The most distinctive residue at this site is a loop aspartate, which takes hydrogen bonds from both chains of the starting antibody Fv. It belongs to the target, a DUF6471 domain-containing protein from Phyllobacteriaceae.

Target sequence: MATRKDNPVNVEYETRAKNLLKGELKRKGVTYAQLAEKLAAMDIHETERNLNNKISRGGFSAAFLLQCLNAIGSENLHLR

Starting Fv: VH: DVQLQESGPGLVKPSQSLSLTCTVTGYSITSVYLQNWIRQFPGNELEWMGYIFFTGQTSYNPSLKSRISITRDTSKNQFFLQLNPVTTEDTATYYCARLNLEDLAFDYWGQGTLVTVSA VL: DIKMTQSPSLMSASPGEKVTMTCSASSSLGSSYWYQQKPRSSPKPWIYLTSNLASGVPARFSGSGSGTSYSLTISSMEAEDAATYYCQQTKSSPKTFGAGTKLEIK

Here is the predicted structure of the unmutated complex.
């Protein structure tokens, strides 16, 4: 059974997830430090370093993506 | 026109339960905001009590954790505070307030309701 | 709990004077938040994210700071600025407020 790392489609989608979230952060003008603060207001405790690492990998959960989008006030996500 | 308004009994006896309602107009409590209870003691000290999130998830001040419950009725656009049991140290003005995640500010507050806990 | 310490607890200023009040946190924050409260009224958002003025706040107000030290400044005191100002943090649960600085007009 192939691992997740061996599947190039998974790697492609991890890159797309990374780019979507980083794009929304840039559009909203939210730094990783500010994102950490917004998440903390929702009782989601992430360090700035951990956010940077998790977002850069793109393999974060859908739940994490939704938490970040809610924290920055994004109501719409454009997949194209 | 966003408005939050507190309602409930102004006098409660010690060892009984305090129950308050916040009635919200001008936005839905299912929108992406934190619905909070904050109280102000007679010496003017403010204490954050807890929130209910648009998902129904709650978070409470640890100092109140065994006594506090925050619930909601989305069909009436209301959220509720229950504090049980109370002592005279729970005498305060109780506010409901909305926290806006964009600014991280409590941007709208109700007018407040005084609750006196007295035998 | 992050303790928020405001100084002074009480101050007065004449019209036109510069006013500065401080807020100190027991551990480092990302930002501070300030609320104005007048007698018999609920608190109003005043300054958010350390330095941004809430809607309707006069430009004579400013906020600054970082880490554990934050301040609210009024460049030129006006009578309507007499109120109690509370600082607040939301970095750590529970969310906490300072005890307030009461500002009076001379």
């Amino acid at each position: 059974m192939a691992t997740r790392k061996d599947n190039p489609v998974n790697v492609e989608y991890e890159t797309r997830a990374k780019n979507l979230l980083k794009g929304e952060l840039k559009r909203k003008g939210v730094t990783y430090a500010q994102l950490a603060e917004k998440l903390a207001a929702m009782d989601i405790h992430e360090t700035e370093r951990n956010l940077n690492n998790k977002i850069s990998r793109g393999g974060f959960s859908a739940a994490f993506l939704l938490q970040c989008l809610n924290a920055i006030g994004s109501e719409n996500l454009h997949l194209r | 026109d966003v408005q939050l308004q507190e309602s409930g009994p102004g006098l409660v006896k010690p060892s009984q339960s305090l129950s308050l309602t916040c009635t919200v107009t001008g936005y839905s409590i299912t929108s992406v905001y934190l619905q909070n209870w904050i109280r102000q003691f007679p010496g003017n000290e403010l204490e954050w009590m807890g929130y209910i999130f648009f998902t129904g998830q709650t978070s409470y001040n640890p100092s109140l954790k065994s006594r506090i419950s925050i619930t909601r009725d989305t069909s009436k656009n209301q959220f509720f505070l229950q504090l049980n049991p109370v002592t005279t140290e729970d005498t305060a003005t109780y506010y409901c307030a909305r926290l806006n995640l964009e600014d991280l500010a409590f941007d709208y507050w109700g007018q407040g309701t005084l609750v006196t806990v007295s035998a | 709990d992050i303790k928020m310490t405001q100084s002074p607890s009480l101050m007065s200023a004449s019209p036109g004077e510069k006013v500065t009040m401080t807020c100190s946190a027991s551990s480092s924050l990302g930002s501070s938040y300030w609320y104005q409260q007048k007698p018999r009224s609920s608190p109003k958002p005043w300054i958010y994210l350390t330095s941004n003025l809430a809607s309707g706040v006069p430009a004579r107000f400013s906020g600054s700071g970082s880490g554990t030290s934050y301040s609210l400044t009024i460049s030129s005191m006006e009578a309507e600025d007499a109120a109690t100002y509370y600082c607040q943090q939301t970095k750590s649960s529970p969310k906490t407020f300072g005890a307030g600085t009461k500002l009076e007009i001379k």

All structures and binding outcomes here are computed, and none has been checked by experiment. HC and LC mark the binder's heavy and light chains, each numbered sequentially. Every mutant is compared with the parent, meaning the best design so far.

## Mutant 1: HC Y51H

HC Y51H yields a looser predicted binder. In the parent, this CDR-H2 tyrosine lies against target D43 and hydrogen bonds to both D43 and the M42 backbone. The mutant has no reliable modelled pose, but the shorter histidine probably cannot reach the same partners.

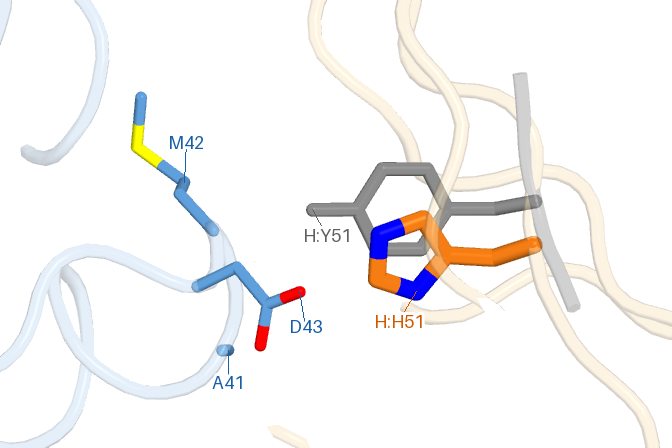
HC Y51H is shown beside target A41, M42 and D43, with the old side chain gray, the new one orange and target residues blue. The close-ups each come from a single predicted structure, whose polar contacts are dashed; a bond that most other predictions lack is treated as absent in the text.

## Mutant 2: HC L34S/LC S31Q

This pair is predicted to bind more loosely than the parent. HC L34 only grazes target A41, whereas LC S31 hydrogen bonds to target E37 through both backbone and side chain. Glutamine may be too long for that arrangement, though the new pose is uncertain and either substitution could be responsible.

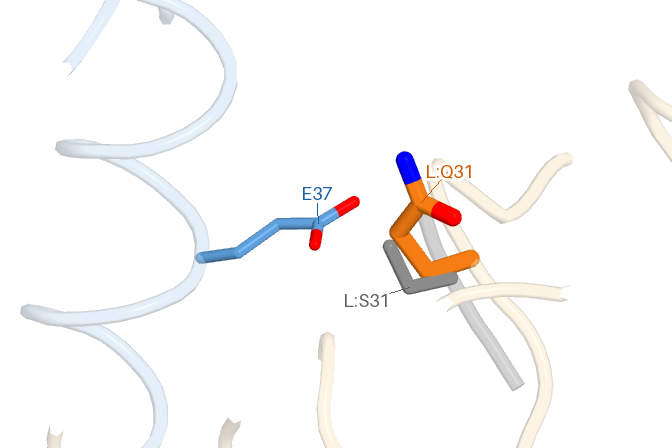
LC S31Q is shown with target E37.

## Mutant 3: HC S59D/LC S31Q

In predicted binding, HC S59D/LC S31Q is a step backward. The parent's HC S59 hydrogen bonds to target D43, so aspartate would put like charges together. Repulsion is plausible, but there is no dependable structure, and LC S31Q again clouds the attribution.

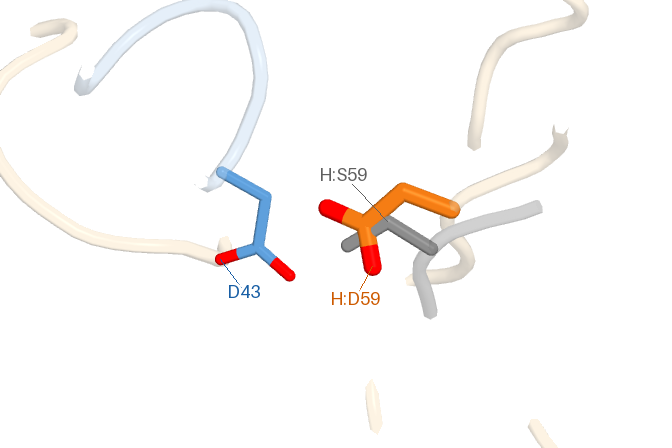
HC S59D is shown with target D43.

## Mutant 4: HC L104K

The HC L104K mutant's computed affinity sinks below the parent's. This CDR-H3 leucine rests against target E37 and K38. Lysine might pair with the glutamate, but it also brings a positive charge toward K38 and gives up a branched nonpolar surface. With the pose unresolved, my guess is that those costs dominate.

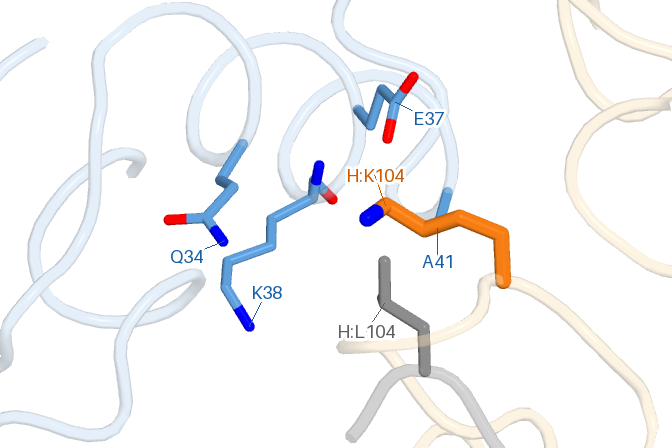
HC L104K appears with target Q34, E37, K38 and A41.

## Mutant 5: HC L101I/LC G30P

These substitutions yield a binder predicted to match the parent. HC I101 keeps the backbone hydrogen bond to target K38 and the packing against M42, and also reaches A71. LC P30 sits against target E37, which glycine hardly touches, but LC S31 loses its backbone bond to E37. The gains and the loss may cancel, and neither substitution is kept.

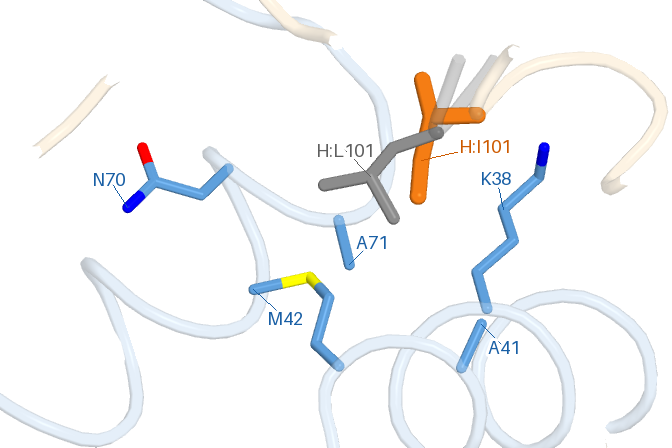
HC L101I appears with target K38, A41, M42, N70 and A71.

## Mutant 6: LC T90N

Predicted binding for LC T90N is on par with the parent. Threonine and asparagine both just brush target A40 and A41 from CDR-L3, so swapping these small polar residues changes little. The parent stays.

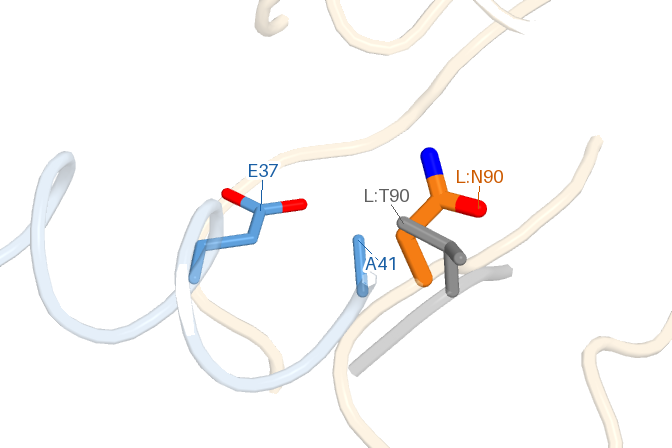
LC T90N is drawn with target E37 and A41.

## Mutant 7: HC L34F/F54A

For modelled binding, HC L34F/F54A is a setback. In the parent, HC F54 leans on target N70, and HC L34 skims target A41. Alanine removes a broad packing face, while a ring at HC 34 could crowd its neighbours. The mutant cannot be placed with confidence, and the two effects are not separated.

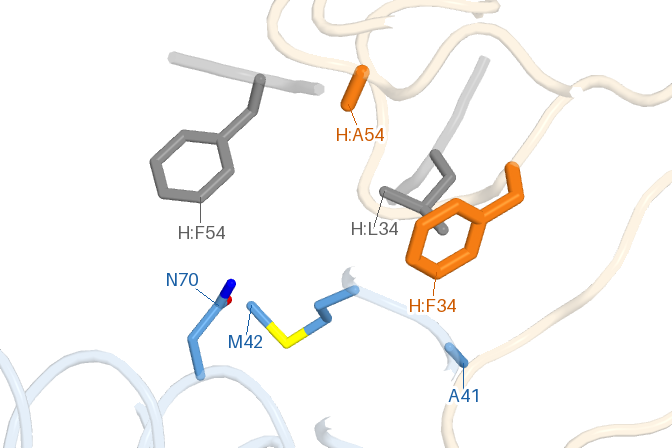
HC L34F/F54A is drawn with target A41, M42 and N70.

## Mutant 8: LC L49E/S93N

This mutant's affinity is expected to fall below the parent's. LC L49 lies at the edge of target E37, where another glutamate could be repelled. LC S93 hydrogen bonds to target D43, and asparagine would alter that geometry. Both explanations are inferences, since no trustworthy pose emerges.

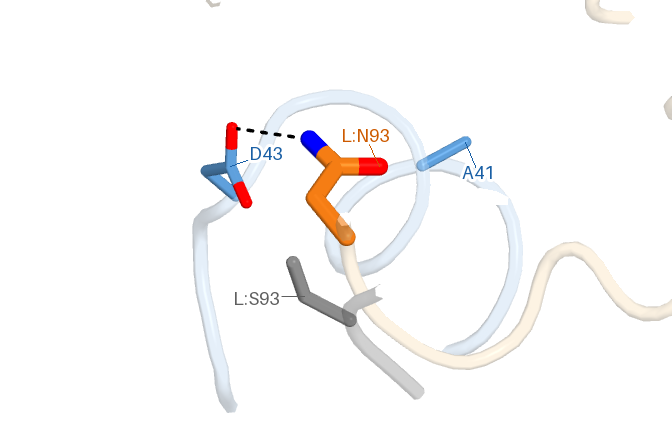
LC S93N is shown with target A41 and D43.

## Mutant 9: HC F53P/F54M

HC F53P/F54M gives a weaker predicted binder. The parent's rings cover target M42 and N70, respectively. Both rings go at once, and proline may also distort CDR-H2, although the modelled complex is too uncertain to show it.

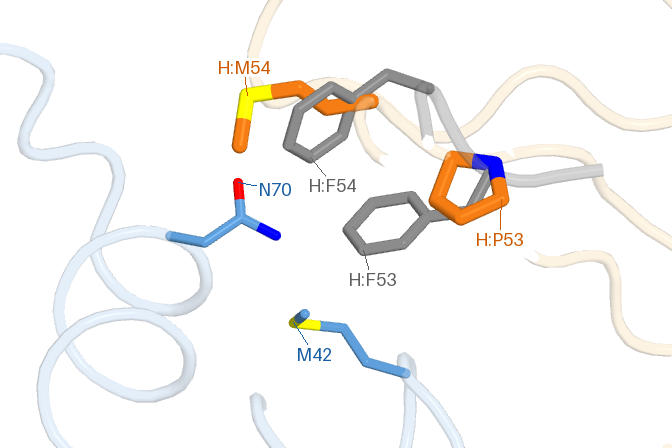
HC F53P/F54M is shown with target M42 and N70.

## Mutant 10: HC S59T/L101V

The prediction for HC S59T/L101V is looser binding than the parent. Threonine keeps a hydroxyl, but its methyl could disturb the serine's bond to target D43. Valine may fall short of target M42, which leucine reaches. Without a credible pose or the single mutants, I cannot say which matters.

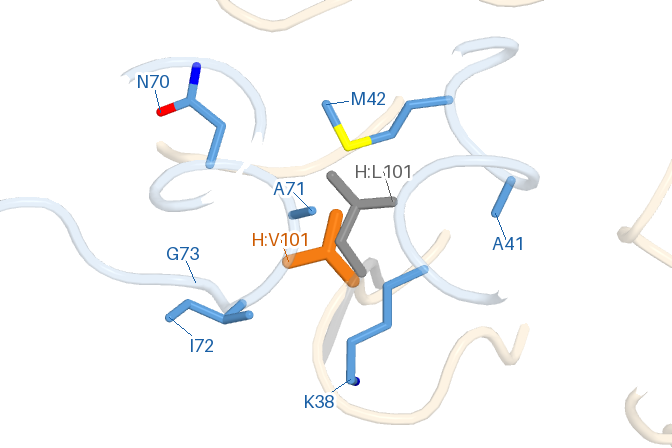
HC L101V appears with target K38, A41, M42, N70, A71, I72 and G73.

## Mutant 11: LC G30K

In predicted binding, LC G30K is neither a gain nor a loss. Lysine lies along target E37, where glycine makes only a glancing contact, but it forms no modelled salt bridge. A nearby opposite charge is apparently not enough, and the starting design remains the parent.

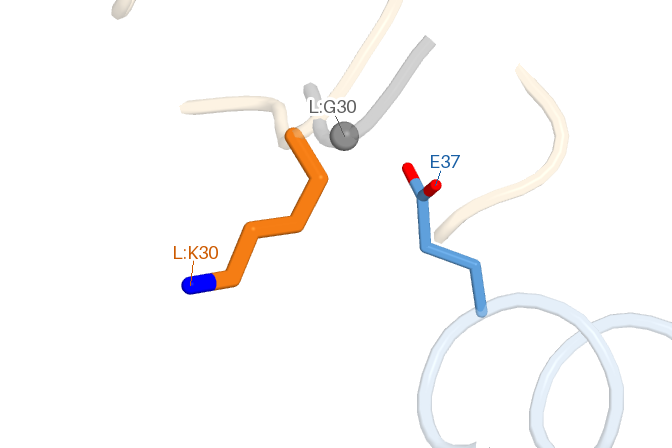
LC G30K is drawn with target E37.

## Mutant 12: HC T55F

The HC T55F mutant's predicted affinity rises far above the parent's. Threonine has no consistent target contact, and even phenylalanine only grazes target N70. The clearer changes are nearby: HC V32 gains a backbone hydrogen bond to target E75, and HC F54 now rests on E75 too. The benefit therefore looks largely indirect, perhaps because the ring changes how the heavy-chain loops sit. This mutant becomes the parent.

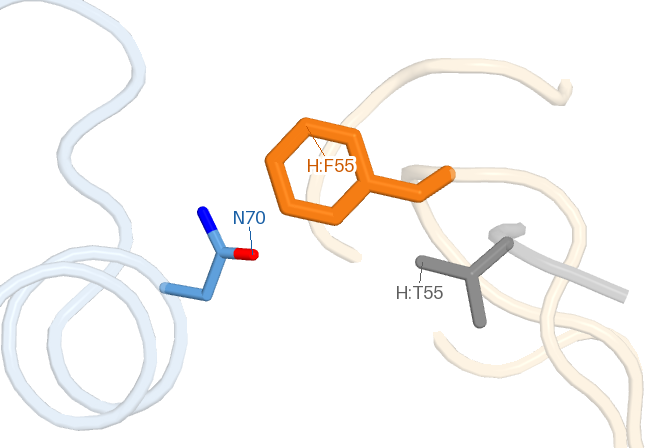
HC T55F is drawn with target N70.

## Mutant 13: HC Y51L

HC Y51L yields a much looser predicted binder. In this parent, tyrosine presses against target M42 and D43 while hydrogen bonding to the M42 backbone and to D43. Leucine's side chain can make neither bond, and no reliable pose results. Taken with the histidine mutant, this suggests that the position needs both length and a hydroxyl.

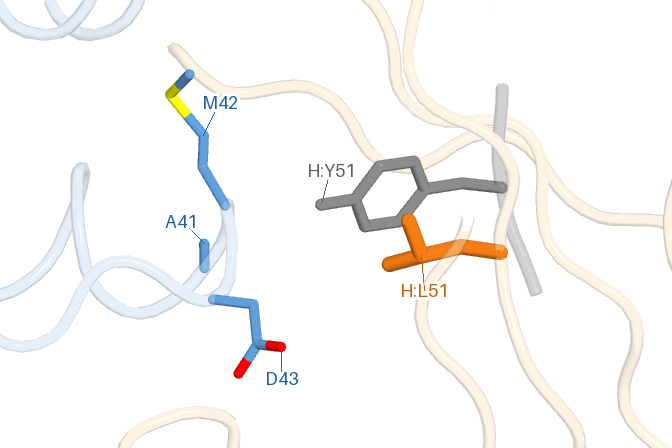
HC Y51L is shown with target A41, M42 and D43.

## Mutant 14: LC G30L/T90N

LC G30L/T90N is predicted to bind more tightly than the parent. Marginal contacts become real packing, with LC L30 against target E37 and LC N90 against target A41. LC Y33 also gains a hydrogen bond to E37. LC T90N alone is neutral in the starting design, which hints at the leucine or the combination, though the background differs here. Both substitutions carry forward.

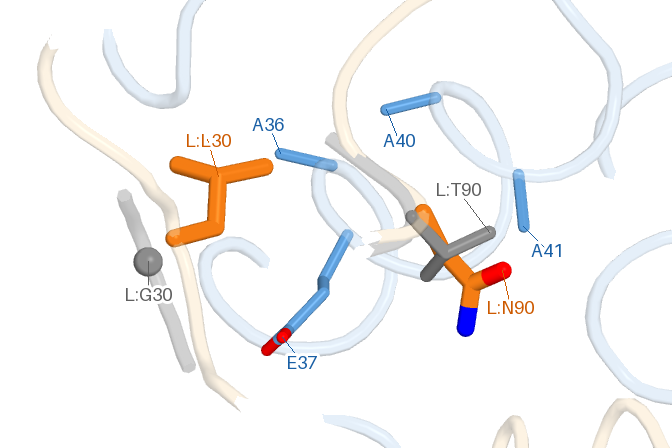
LC G30L/T90N appears with target A36, E37, A40 and A41.

## Mutant 15: HC L34P/E102D

In computed binding, this pair is a large step backward. HC E102 bonds to target K38 through its backbone, which aspartate could in principle still do, and HC L34 scarcely meets target A41. These contacts do not explain the drop, and the new pose is unresolved. Proline may disrupt the strand at the base of CDR-H1, but it is not tested alone.

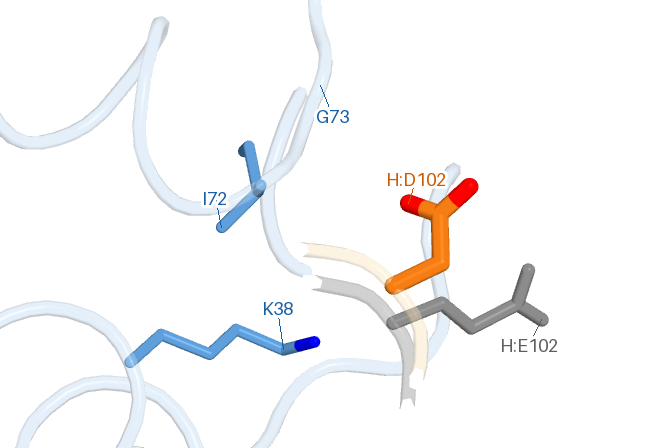
HC E102D is shown with target K38, I72 and G73.

## Mutant 16: HC L101F/LC L30F

This mutant's predicted affinity climbs above the parent's. HC F101 retains the backbone bond to target K38 and the M42 contact, and adds packing against K38 and A71. LC F30 spreads across target A36, E37 and A40, where leucine covers only E37. Both rings plausibly bury more nonpolar surface, though their shares are unknown. Both are kept.

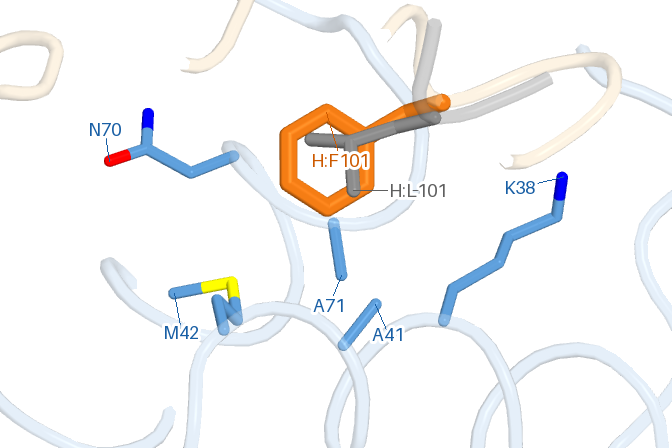
HC L101F is drawn with target K38, A41, M42, N70 and A71.

## The resulting design

The best design is mutant 16, carrying HC T55F/L101F and LC G30F/T90N relative to the start. It is predicted to bind far better than the starting Fv, and its interface is modelled with confidence.

Final Fv: VH: DVQLQESGPGLVKPSQSLSLTCTVTGYSITSVYLQNWIRQFPGNELEWMGYIFFFGQTSYNPSLKSRISITRDTSKNQFFLQLNPVTTEDTATYYCARLNFEDLAFDYWGQGTLVTVSA VL: DIKMTQSPSLMSASPGEKVTMTCSASSSLFSSYWYQQKPRSSPKPWIYLTSNLASGVPARFSGSGSGTSYSLTISSMEAEDAATYYCQQNKSSPKTFGAGTKLEIK

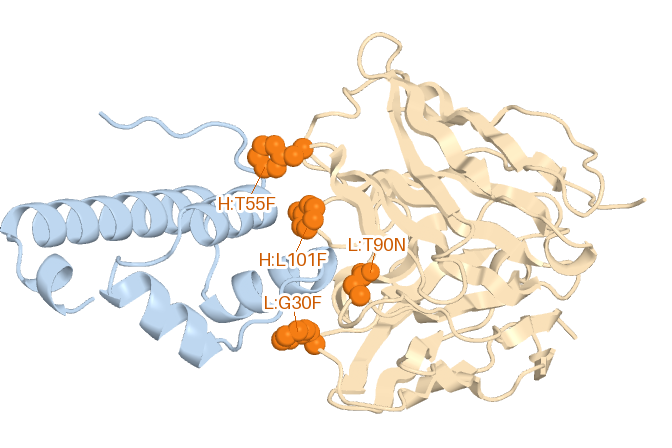
The whole final complex shows the target in pale blue and the binder in pale orange, with side chains that differ from the start as orange spheres.

## What this target wants

Around target D43, the predictions favor neutral hydrogen-bond donors of the proper length: tyrosine at HC 51 and, on less direct evidence, serine at HC 59. The other polar anchors are LC S31 and Y33 on target E37, LC K95 on the target A41 backbone, and the backbones of HC 101 and 102 on target K38.

Around those anchors, they favor broad nonpolar side chains. Phenylalanines at HC 53, 54 and 55 together cover target M42, L66, N70 and E75, with HC T55F the only gain traced to a single substitution. HC F101 spans target K38, M42 and A71, while LC F30, HC L104 and the small polar LC N90 line the target helix from A36 to A41.

The predictions argue against shortening HC Y51 or putting lysine at HC 104. More tentatively, because the evidence comes from paired substitutions, they disfavor acids near target D43 or E37, longer side chains in place of the hydrogen-bonding serines, loss of the CDR-H2 rings, and replacement of HC L34.